Side-chain replacements in an antibody Fv against a Bacillus DUF370 protein

The target is a DUF370 domain-containing protein from an unclassified Bacillus: MYVHVGEDVLVQSNDIIAILDKGSVHDSPIMLEFFQIRNHEIINLSKGEYKSIIITKHQVYLSPLASNTLNKRTKYGSQQISFK

The starting Fv has a heavy chain (HC) and a light chain (LC), each numbered sequentially: VH: EVQLQESGPSLVKPSQTLSLTCSVTGDSVTSYLWSWIRKFPGNKLEYMGYIIFYDDTYYHPSLKSRISITRDTSKNQYYLQLNSVTTEDTATYYCASLVTDVWGAGTTVTVSS VL: DIVLTQSPATLSVTPGDSVSLSCRASQSISKYLHWYQQKSHESPRLLIKYASTLQSGIPSRFSGSGSGTDFTLSINSVETEDFGMYFCQQFYTGLQTFGGGTKLEIK

Computed backbone of the complex, before any changes:
Amino acid sequence: MYVHVGEDVLVQSNDIIAILDKGSVHDSPIMLEFFQIRNHEIINLSKGEYKSIIITKHQVYLSPLASNTLNKRTKYGSQQISFK
Amino acid sequence: EVQLQESGPSLVKPSQTLSLTCSVTGDSVTSYLWSWIRKFPGNKLEYMGYIIFYDDTYYHPSLKSRISITRDTSKNQYYLQLNSVTTEDTATYYCASLVTDVWGAGTTVTVSS
Amino acid sequence: DIVLTQSPATLSVTPGDSVSLSCRASQSISKYLHWYQQKSHESPRLLIKYASTLQSGIPSRFSGSGSGTDFTLSINSVETEDFGMYFCQQFYTGLQTFGGGTKLEIK
């Protein structure tokens, strides 16, 4: 099932490993090392300041959407698809 | 290969602002996540803070009120500013990659009247 | 905050001895610990990452072990260039912290 993560980008909910609030990124230095290694795989979907970081199996997205908005979309994604 | 070089004053008076520059060569300052670390007399190391993508920063809680880390992509440099210094800020200051596998040579700063 | 306690504070040895340096964490940090060497008038040098992974260019006489709270850096047959300070650093949570160091000196 697919989730909008910003800029008309769709990500399969099964591919999402974690959704991080921007502020919480500093709680885990291991994640910062991961971002250093995957720097070329980071896709910024924000035109301005980003609010959340979405880690997937394939890529890392910087989203203008808040982490709680994305969490709600992952919970309701299959319901939205079923209306089709 | 990435190389780091600190520059700045060796002597700063109490209550002044300490300002240090880290010059990055061999890669872009935007390609890495960067930190400042200091070593006190007596060989204690303190991780002062870091700057990551899109100028997001994180600082040691004891320094948060008086520290600033910034960067300038046009000069390929990043900076430490430490306000209101005391003699307890006397240390050797290092710039380093965030994961600390690349270090500058260090610069010794003495805070004294 | 996570406190790293290194012991002993000083270790006096003869070249050729094998030694072990201890780092103990105040809470579990899994394997997220690095070891550094710092010789006089030099910057720190990364030796071991993730408790046990030897950094490229570091001699194989260095090794690391442990997980959780108890970590060991081992030097098999100490050479004269190995004398200096050794630090552990955690990078598990919050801002990274360092241990107080162990000085390895000639007997």
């Amino acid at each position: 099932m697919y989730v909008h993560v910003g800029e008309d980008v769709l990500v399969q909910s099964n591919d999402i490993i974690a959704i991080l609030d921007k502020g919480s990124v500093h709680d885990s230095p291991i994640m910062l090392e991961f971002f250093q290694i995957r720097n070329h795989e980071i896709i910024n979907l924000s035109k301005g300041e980003y609010k959340s970081i979405i880690i997937t199996k394939h890529q890392v997205y910087l989203s203008p959407l808040a982490s709680n908005t994305l969490n709600k979309r992952t919970k309701y994604g299959s319901q939205q698809i079923s209306f089709k | 290969e990435v190389q780091l070089q600190e520059s700045g004053p060796s002597l700063v008076k109490p209550s002044q602002t300490l300002s240090l520059t880290c010059s990055v060569t061999g890669d872009s300052v935007t390609s890495y996540l960067w930190s400042w670390i200091r070593k006190f007399p007596g060989n204690k190391l303190e991780y002062m803070g870091y700057i990551i993508f899109y100028d997001d920063t994180y600082y040691h809680p004891s320094l948060k009120s008086r520290i600033s880390i910034t960067r300038d992509t046009s000069k390929n440099q990043y900076y430490l500013q430490l306000n209101s210094v005391t003699t307890e800020d006397t240390a050797t200051y290092y710039c380093a990659s965030l994961v600390t596998d690349v270090w500058g040579a260090g610069t010794t700063v003495t805070v004294s009247s | 905050d996570i406190v790293l306690t290194q012991s002993p504070a000083t270790l006096s040895v003869t070249p050729g001895d094998s030694v072990s340096l201890s780092c103990r964490a105040s809470q579990s940090i899994s394997k997220y610990l690095h070891w550094y060497q710092q010789k006089s008038h030099e910057s720190p040098r990364l030796l071991i990452k993730y408790a046990s992974t030897l950094q490229s260019g570091i001699p194989s006489r260095f090794s690391g072990s442990g997980s959780g709270t108890d970590f060991t850096l081992s030097i098999n047959s100490v050479e004269t260039e190995d004398f200096g300070m050794y630090f552990c650093q955690q990078f598990y949570t919050g801002l990274q912290t360092f241990g107080g160091g162990t000085k390895l000196e000639i007997k």

Every structure and outcome we discuss is a computational prediction about the interface, and none is a measurement.

1. The binder bearing HC Tyr58 to Phe is predicted to perform like the starting design, which remains our reference, the best design so far. Either ring rests against target His26, so the hydroxyl appears dispensable.

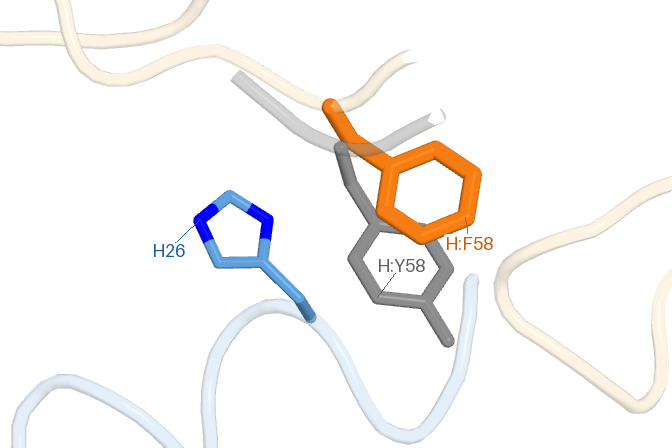
HC Tyr58 to Phe beside target His26, with the old side chain gray, the new one orange and the target blue. These views use one predicted model apiece and draw its polar contacts as dashes; a bond that most other predictions lack is treated as absent in the text.

2. Given LC Gly94 to Glu, we expect greatly diminished binding. The glycine forms a backbone-to-backbone hydrogen bond with target Asp27, whereas the variant cannot be placed reliably. A larger, negative residue may crowd or repel that aspartate, though this is conjecture.

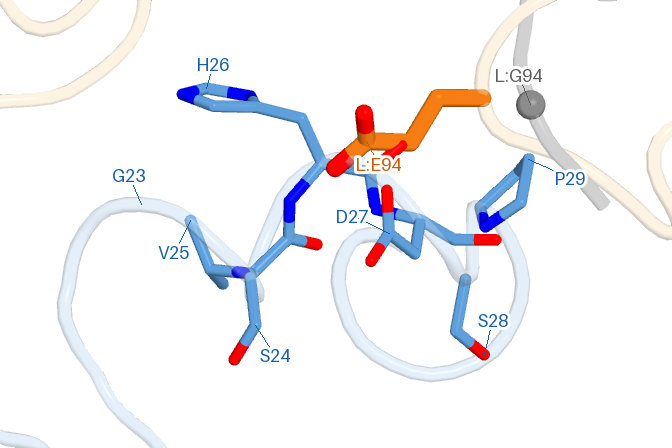
LC Gly94 to Glu, overlaid on the reference pose, with target residues Gly23 through Pro29.

3. Looking at HC Ile52 to Tyr, the computed verdict is neutral. Tyrosine keeps the contact with target His26 and adds a hydrogen bond to it. However, the pose shifts and HC Asp56 loses its own bond to that histidine, so gains and losses may cancel.

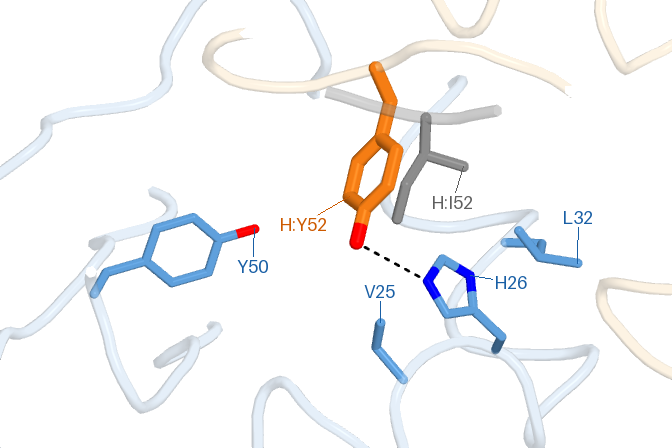
HC Ile52 to Tyr among target Val25, His26, Leu32 and Tyr50.

4. As a variant of the reference, LC Phe91 to Tyr is a stronger predicted binder. Phenylalanine only grazes target Pro29, Ile30 and Glu33. Tyrosine settles against them and hydrogen-bonds to the proline's backbone, suggesting that the hydroxyl helps seat the ring on this helix. We carry the replacement forward.

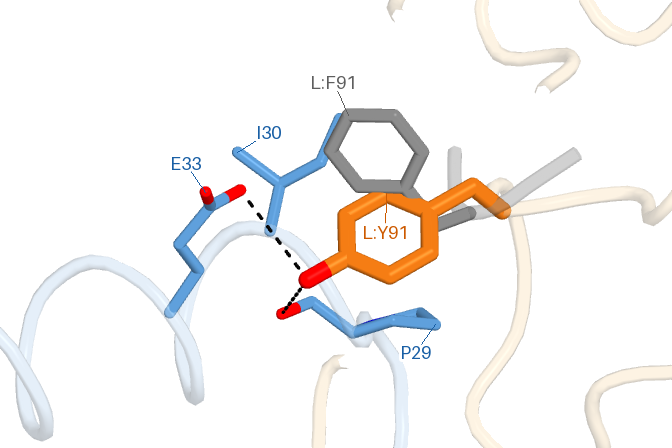
LC Phe91 to Tyr with target Pro29, Ile30 and Glu33.

5. Next comes HC Tyr50 to Ala, and predicted affinity worsens. Tyrosine lies against target His26 and Leu32 and hydrogen-bonds to the histidine, while alanine makes no lasting contact. New interactions elsewhere, including a salt bridge from HC Asp56 to target Lys22, apparently fail to compensate.

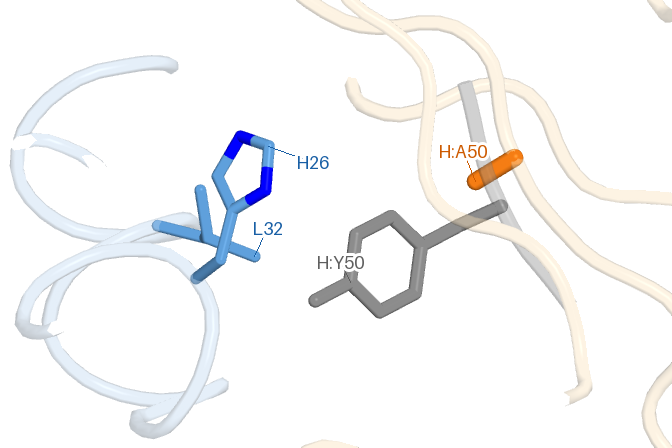
HC Tyr50 to Ala beside target His26 and Leu32.

6. The binder bearing HC Tyr32 to Asn is predicted to match the reference. Both residues lean on target Gln36, a contact that does not seem to need an aromatic ring.

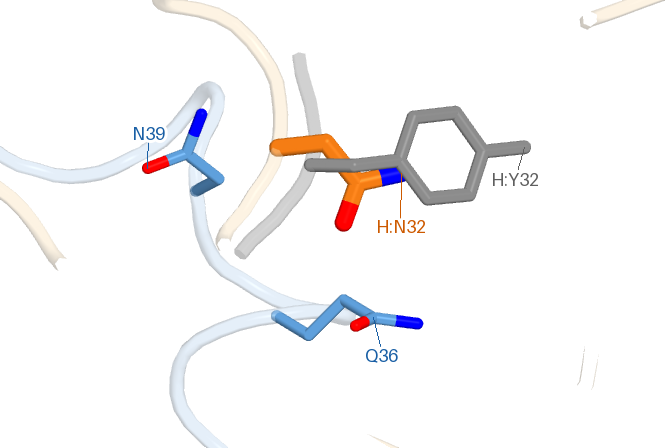
HC Tyr32 to Asn near target Gln36 and Asn39.

7. Given HC Leu33 to Phe, we expect improved binding. Both residues touch target Phe35 and Gln36 and bond to the glutamine through their backbone, so the contacts alone do not explain the gain. The broader ring may cover this helical surface better. This variant becomes the reference.

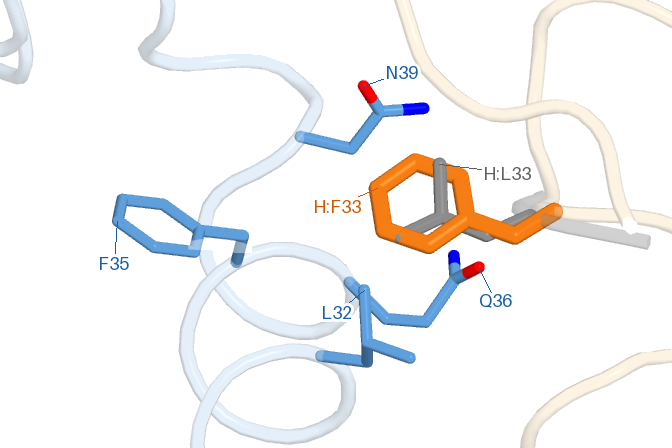
HC Leu33 to Phe with target Leu32, Phe35, Gln36 and Asn39.

8. Looking at LC Gly94 to Ala, the computed verdict is unfavorable. The backbone bond to target Asp27 disappears, as do hydrogen bonds from LC Tyr50 and LC Tyr91 to target Glu33. Since even a methyl group is costly, this loop probably needs glycine's small size or backbone freedom.

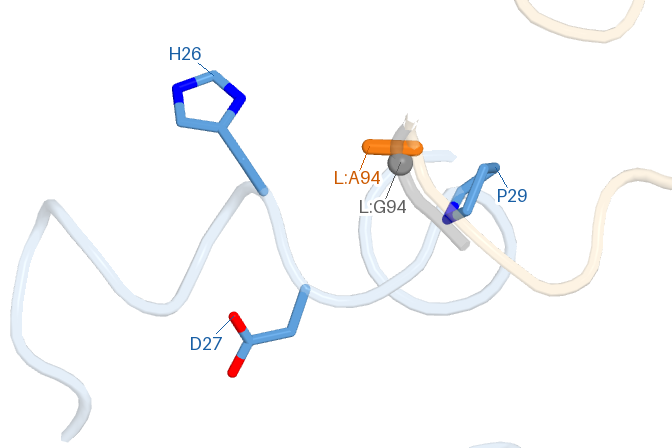
LC Gly94 to Ala near target His26, Asp27 and Pro29.

9. As a variant of the reference, LC Tyr91 to Thr is a weaker predicted binder. The tyrosine spans target Pro29, Ile30 and Glu33, its hydrogen bond now going to the glutamate. Threonine merely brushes the proline and seems too short to fill the space.

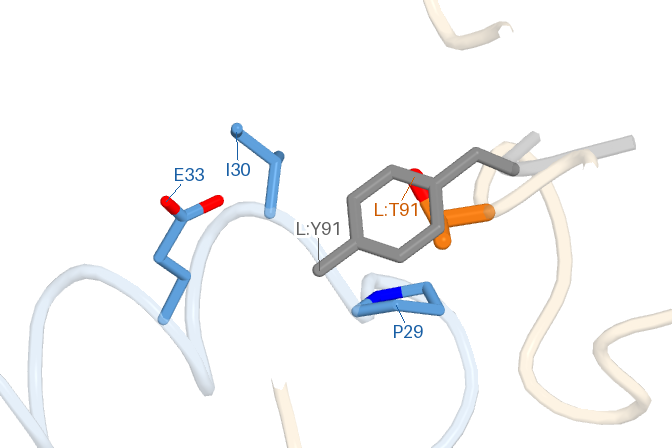
LC Tyr91 to Thr with target Pro29, Ile30 and Glu33.

10. We turn to HC Tyr54 to Ala, and predicted affinity improves greatly. Tyrosine contacts target Asn44 and Leu62. Alanine instead meets target Tyr50, while HC Phe33 now reaches target Asn39. Removing the bulky ring may let the neighboring loops fit more closely. We adopt this variant as the reference.

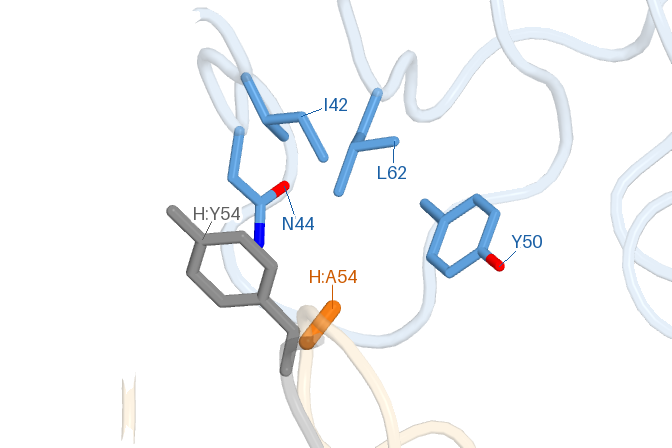
HC Tyr54 to Ala among target Ile42, Asn44, Tyr50 and Leu62.

11. The binder bearing HC Phe33 to Leu is predicted to fall far below the reference. Leucine retains the backbone bond to target Gln36 but trades target Phe35 and Asn39 for Leu32, and LC Thr93 loses its bond to target Asp27. This reversal supports the idea that the ring's coverage matters.

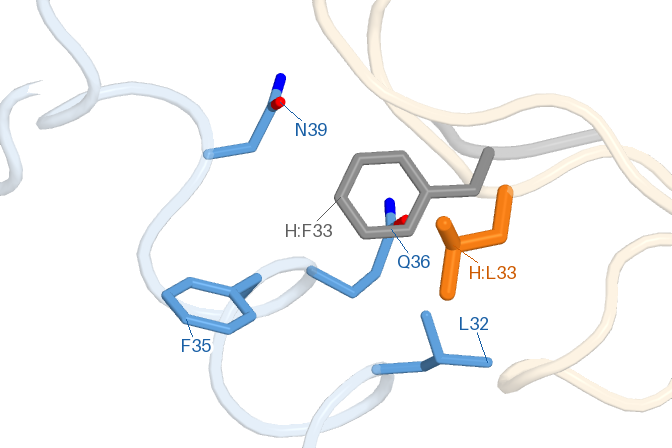
HC Phe33 to Leu with target Leu32, Phe35, Gln36 and Asn39.

12. Given LC Tyr91 to Leu, we expect essentially unaltered binding. Leucine holds only target Pro29, and its loop loses the hydrogen bonds to target Asp27, although LC Tyr50 gains contact with target Glu33. Firm contact with the proline may be what counts, since tyrosine and leucine make it while phenylalanine and threonine do not. The reference keeps tyrosine.

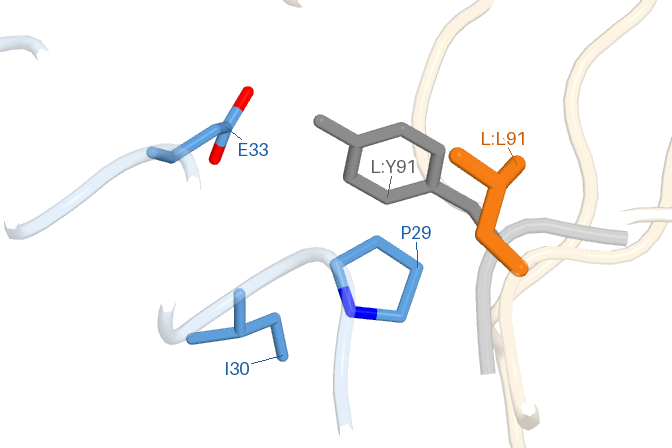
LC Tyr91 to Leu with target Pro29, Ile30 and Glu33.

13. Looking at LC Tyr92 to Glu, the computed verdict is neutral. Both residues only skim target Asp27, Ser28 and Pro29, which probably explains why a new charge is tolerated here.

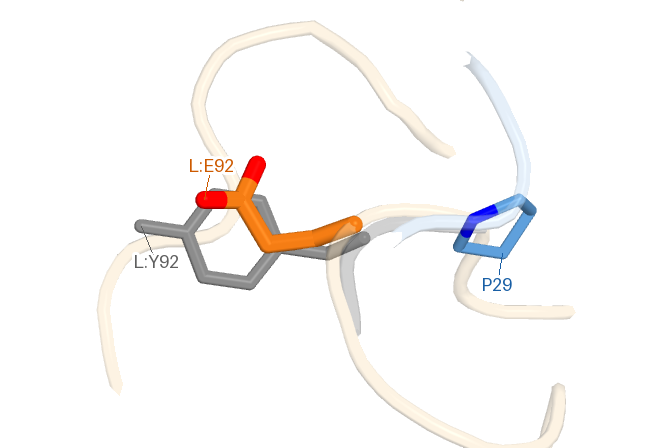
LC Tyr92 to Glu near target Pro29.

14. As a variant of the reference, LC Gln96 to Met is predicted to bind about equally well. These similarly sized side chains both rest on target Pro29, suggesting that the amide contributes little.

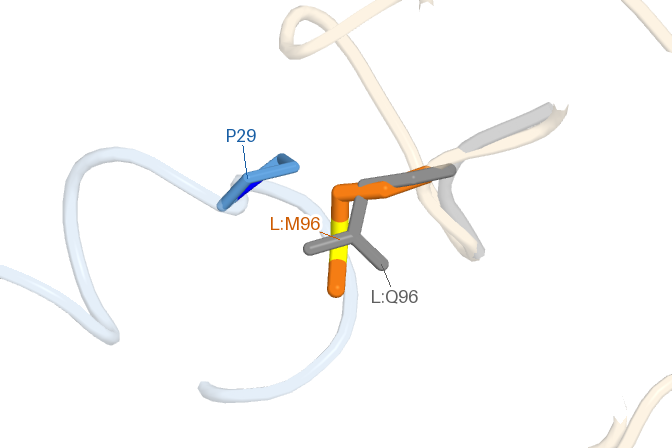
LC Gln96 to Met beside target Pro29.

15. Now we take HC Thr30 to Pro, and predicted affinity worsens. Threonine's backbone bond to target Asn39 is lost, along with those from HC Ser31 and HC Phe33 to target Gln36. Proline restricts the backbone and may bend this loop away from its partners.

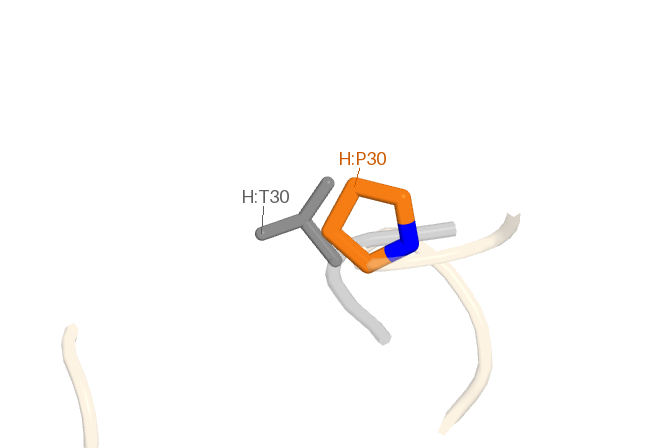
A close-up of HC Thr30 to Pro.

16. The binder bearing HC Phe53 to Leu is predicted to underperform the reference by a wide margin. Phenylalanine nestles among target Val25, Phe35, Ile42, Tyr50, Ile53 and Leu62. Leucine loses the valine and both isoleucines, so although it is also hydrophobic, it probably underfills this pocket.

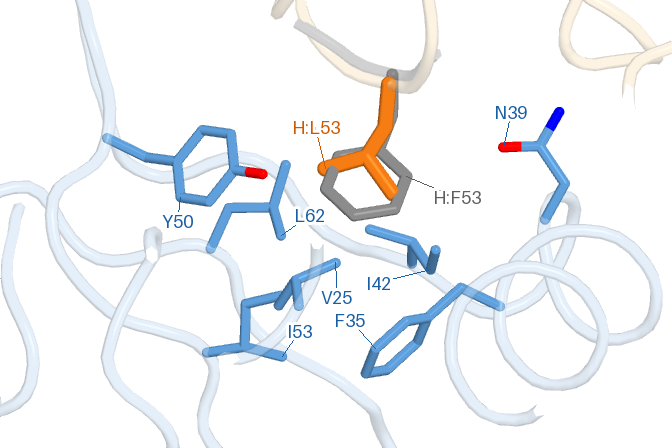
HC Phe53 to Leu among target Val25, Phe35, Asn39, Ile42, Tyr50, Ile53 and Leu62.

17. Given HC Leu98 to Arg, we expect diminished binding. Both residues touch target Leu32, but LC Tyr91 loses its packing against target Glu33, and LC Thr93 its bond to target Asp27. A long, charged side chain may sit poorly at this nonpolar spot and disturb the LC.

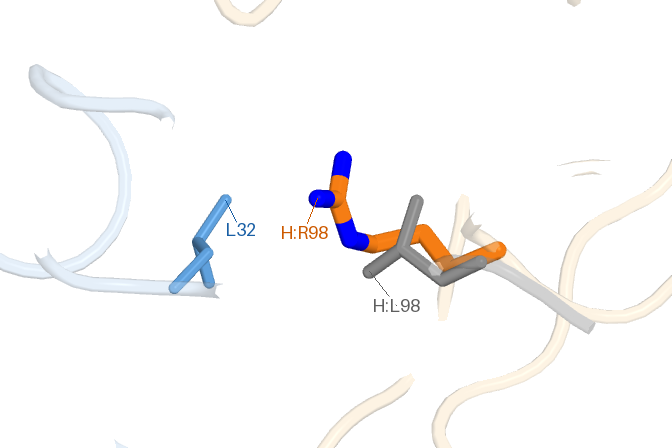
HC Leu98 to Arg beside target Leu32.

The best design comes from trial 10 and is predicted to bind far better than the start. It combines LC Phe91 to Tyr, HC Leu33 to Phe and HC Tyr54 to Ala, and its interface is modelled with confidence.

Its sequence is: VH: EVQLQESGPSLVKPSQTLSLTCSVTGDSVTSYFWSWIRKFPGNKLEYMGYIIFADDTYYHPSLKSRISITRDTSKNQYYLQLNSVTTEDTATYYCASLVTDVWGAGTTVTVSS VL: DIVLTQSPATLSVTPGDSVSLSCRASQSISKYLHWYQQKSHESPRLLIKYASTLQSGIPSRFSGSGSGTDFTLSINSVETEDFGMYFCQQYYTGLQTFGGGTKLEIK

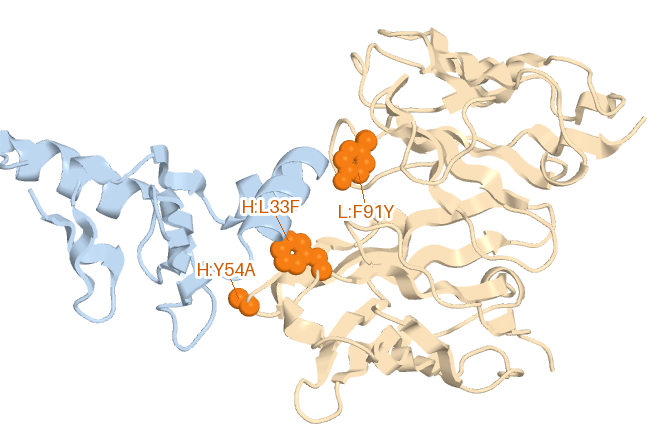
The whole final complex, with the target pale blue, the binder pale orange and the side chains that differ from the start as orange spheres.

So what does this target want from a binder? The predictions favor phenylalanine at HC position 53, in the hydrophobic pocket between the target's helices and strands, and at HC position 33, over target Phe35 and Gln36. Leucine is a poor substitute at either. They also favor HC Tyr50 against target His26 and nonpolar HC Leu98 against target Leu32. Bulk does not help everywhere, though: at HC position 54, alanine fares far better than tyrosine.

On the LC, the predictions favor tyrosine or leucine at position 91, seated on target Pro29, and glycine at position 94, beside target Asp27. They argue against adding a side chain to that glycine, shortening LC Tyr91 to Thr, placing arginine at HC position 98, or putting proline at HC position 30, in the loop whose backbone bonds to target Gln36 and Asn39. HC positions 32, 52 and 58 and LC positions 92 and 96 each tolerate the one replacement tried, with no clear change in predicted binding.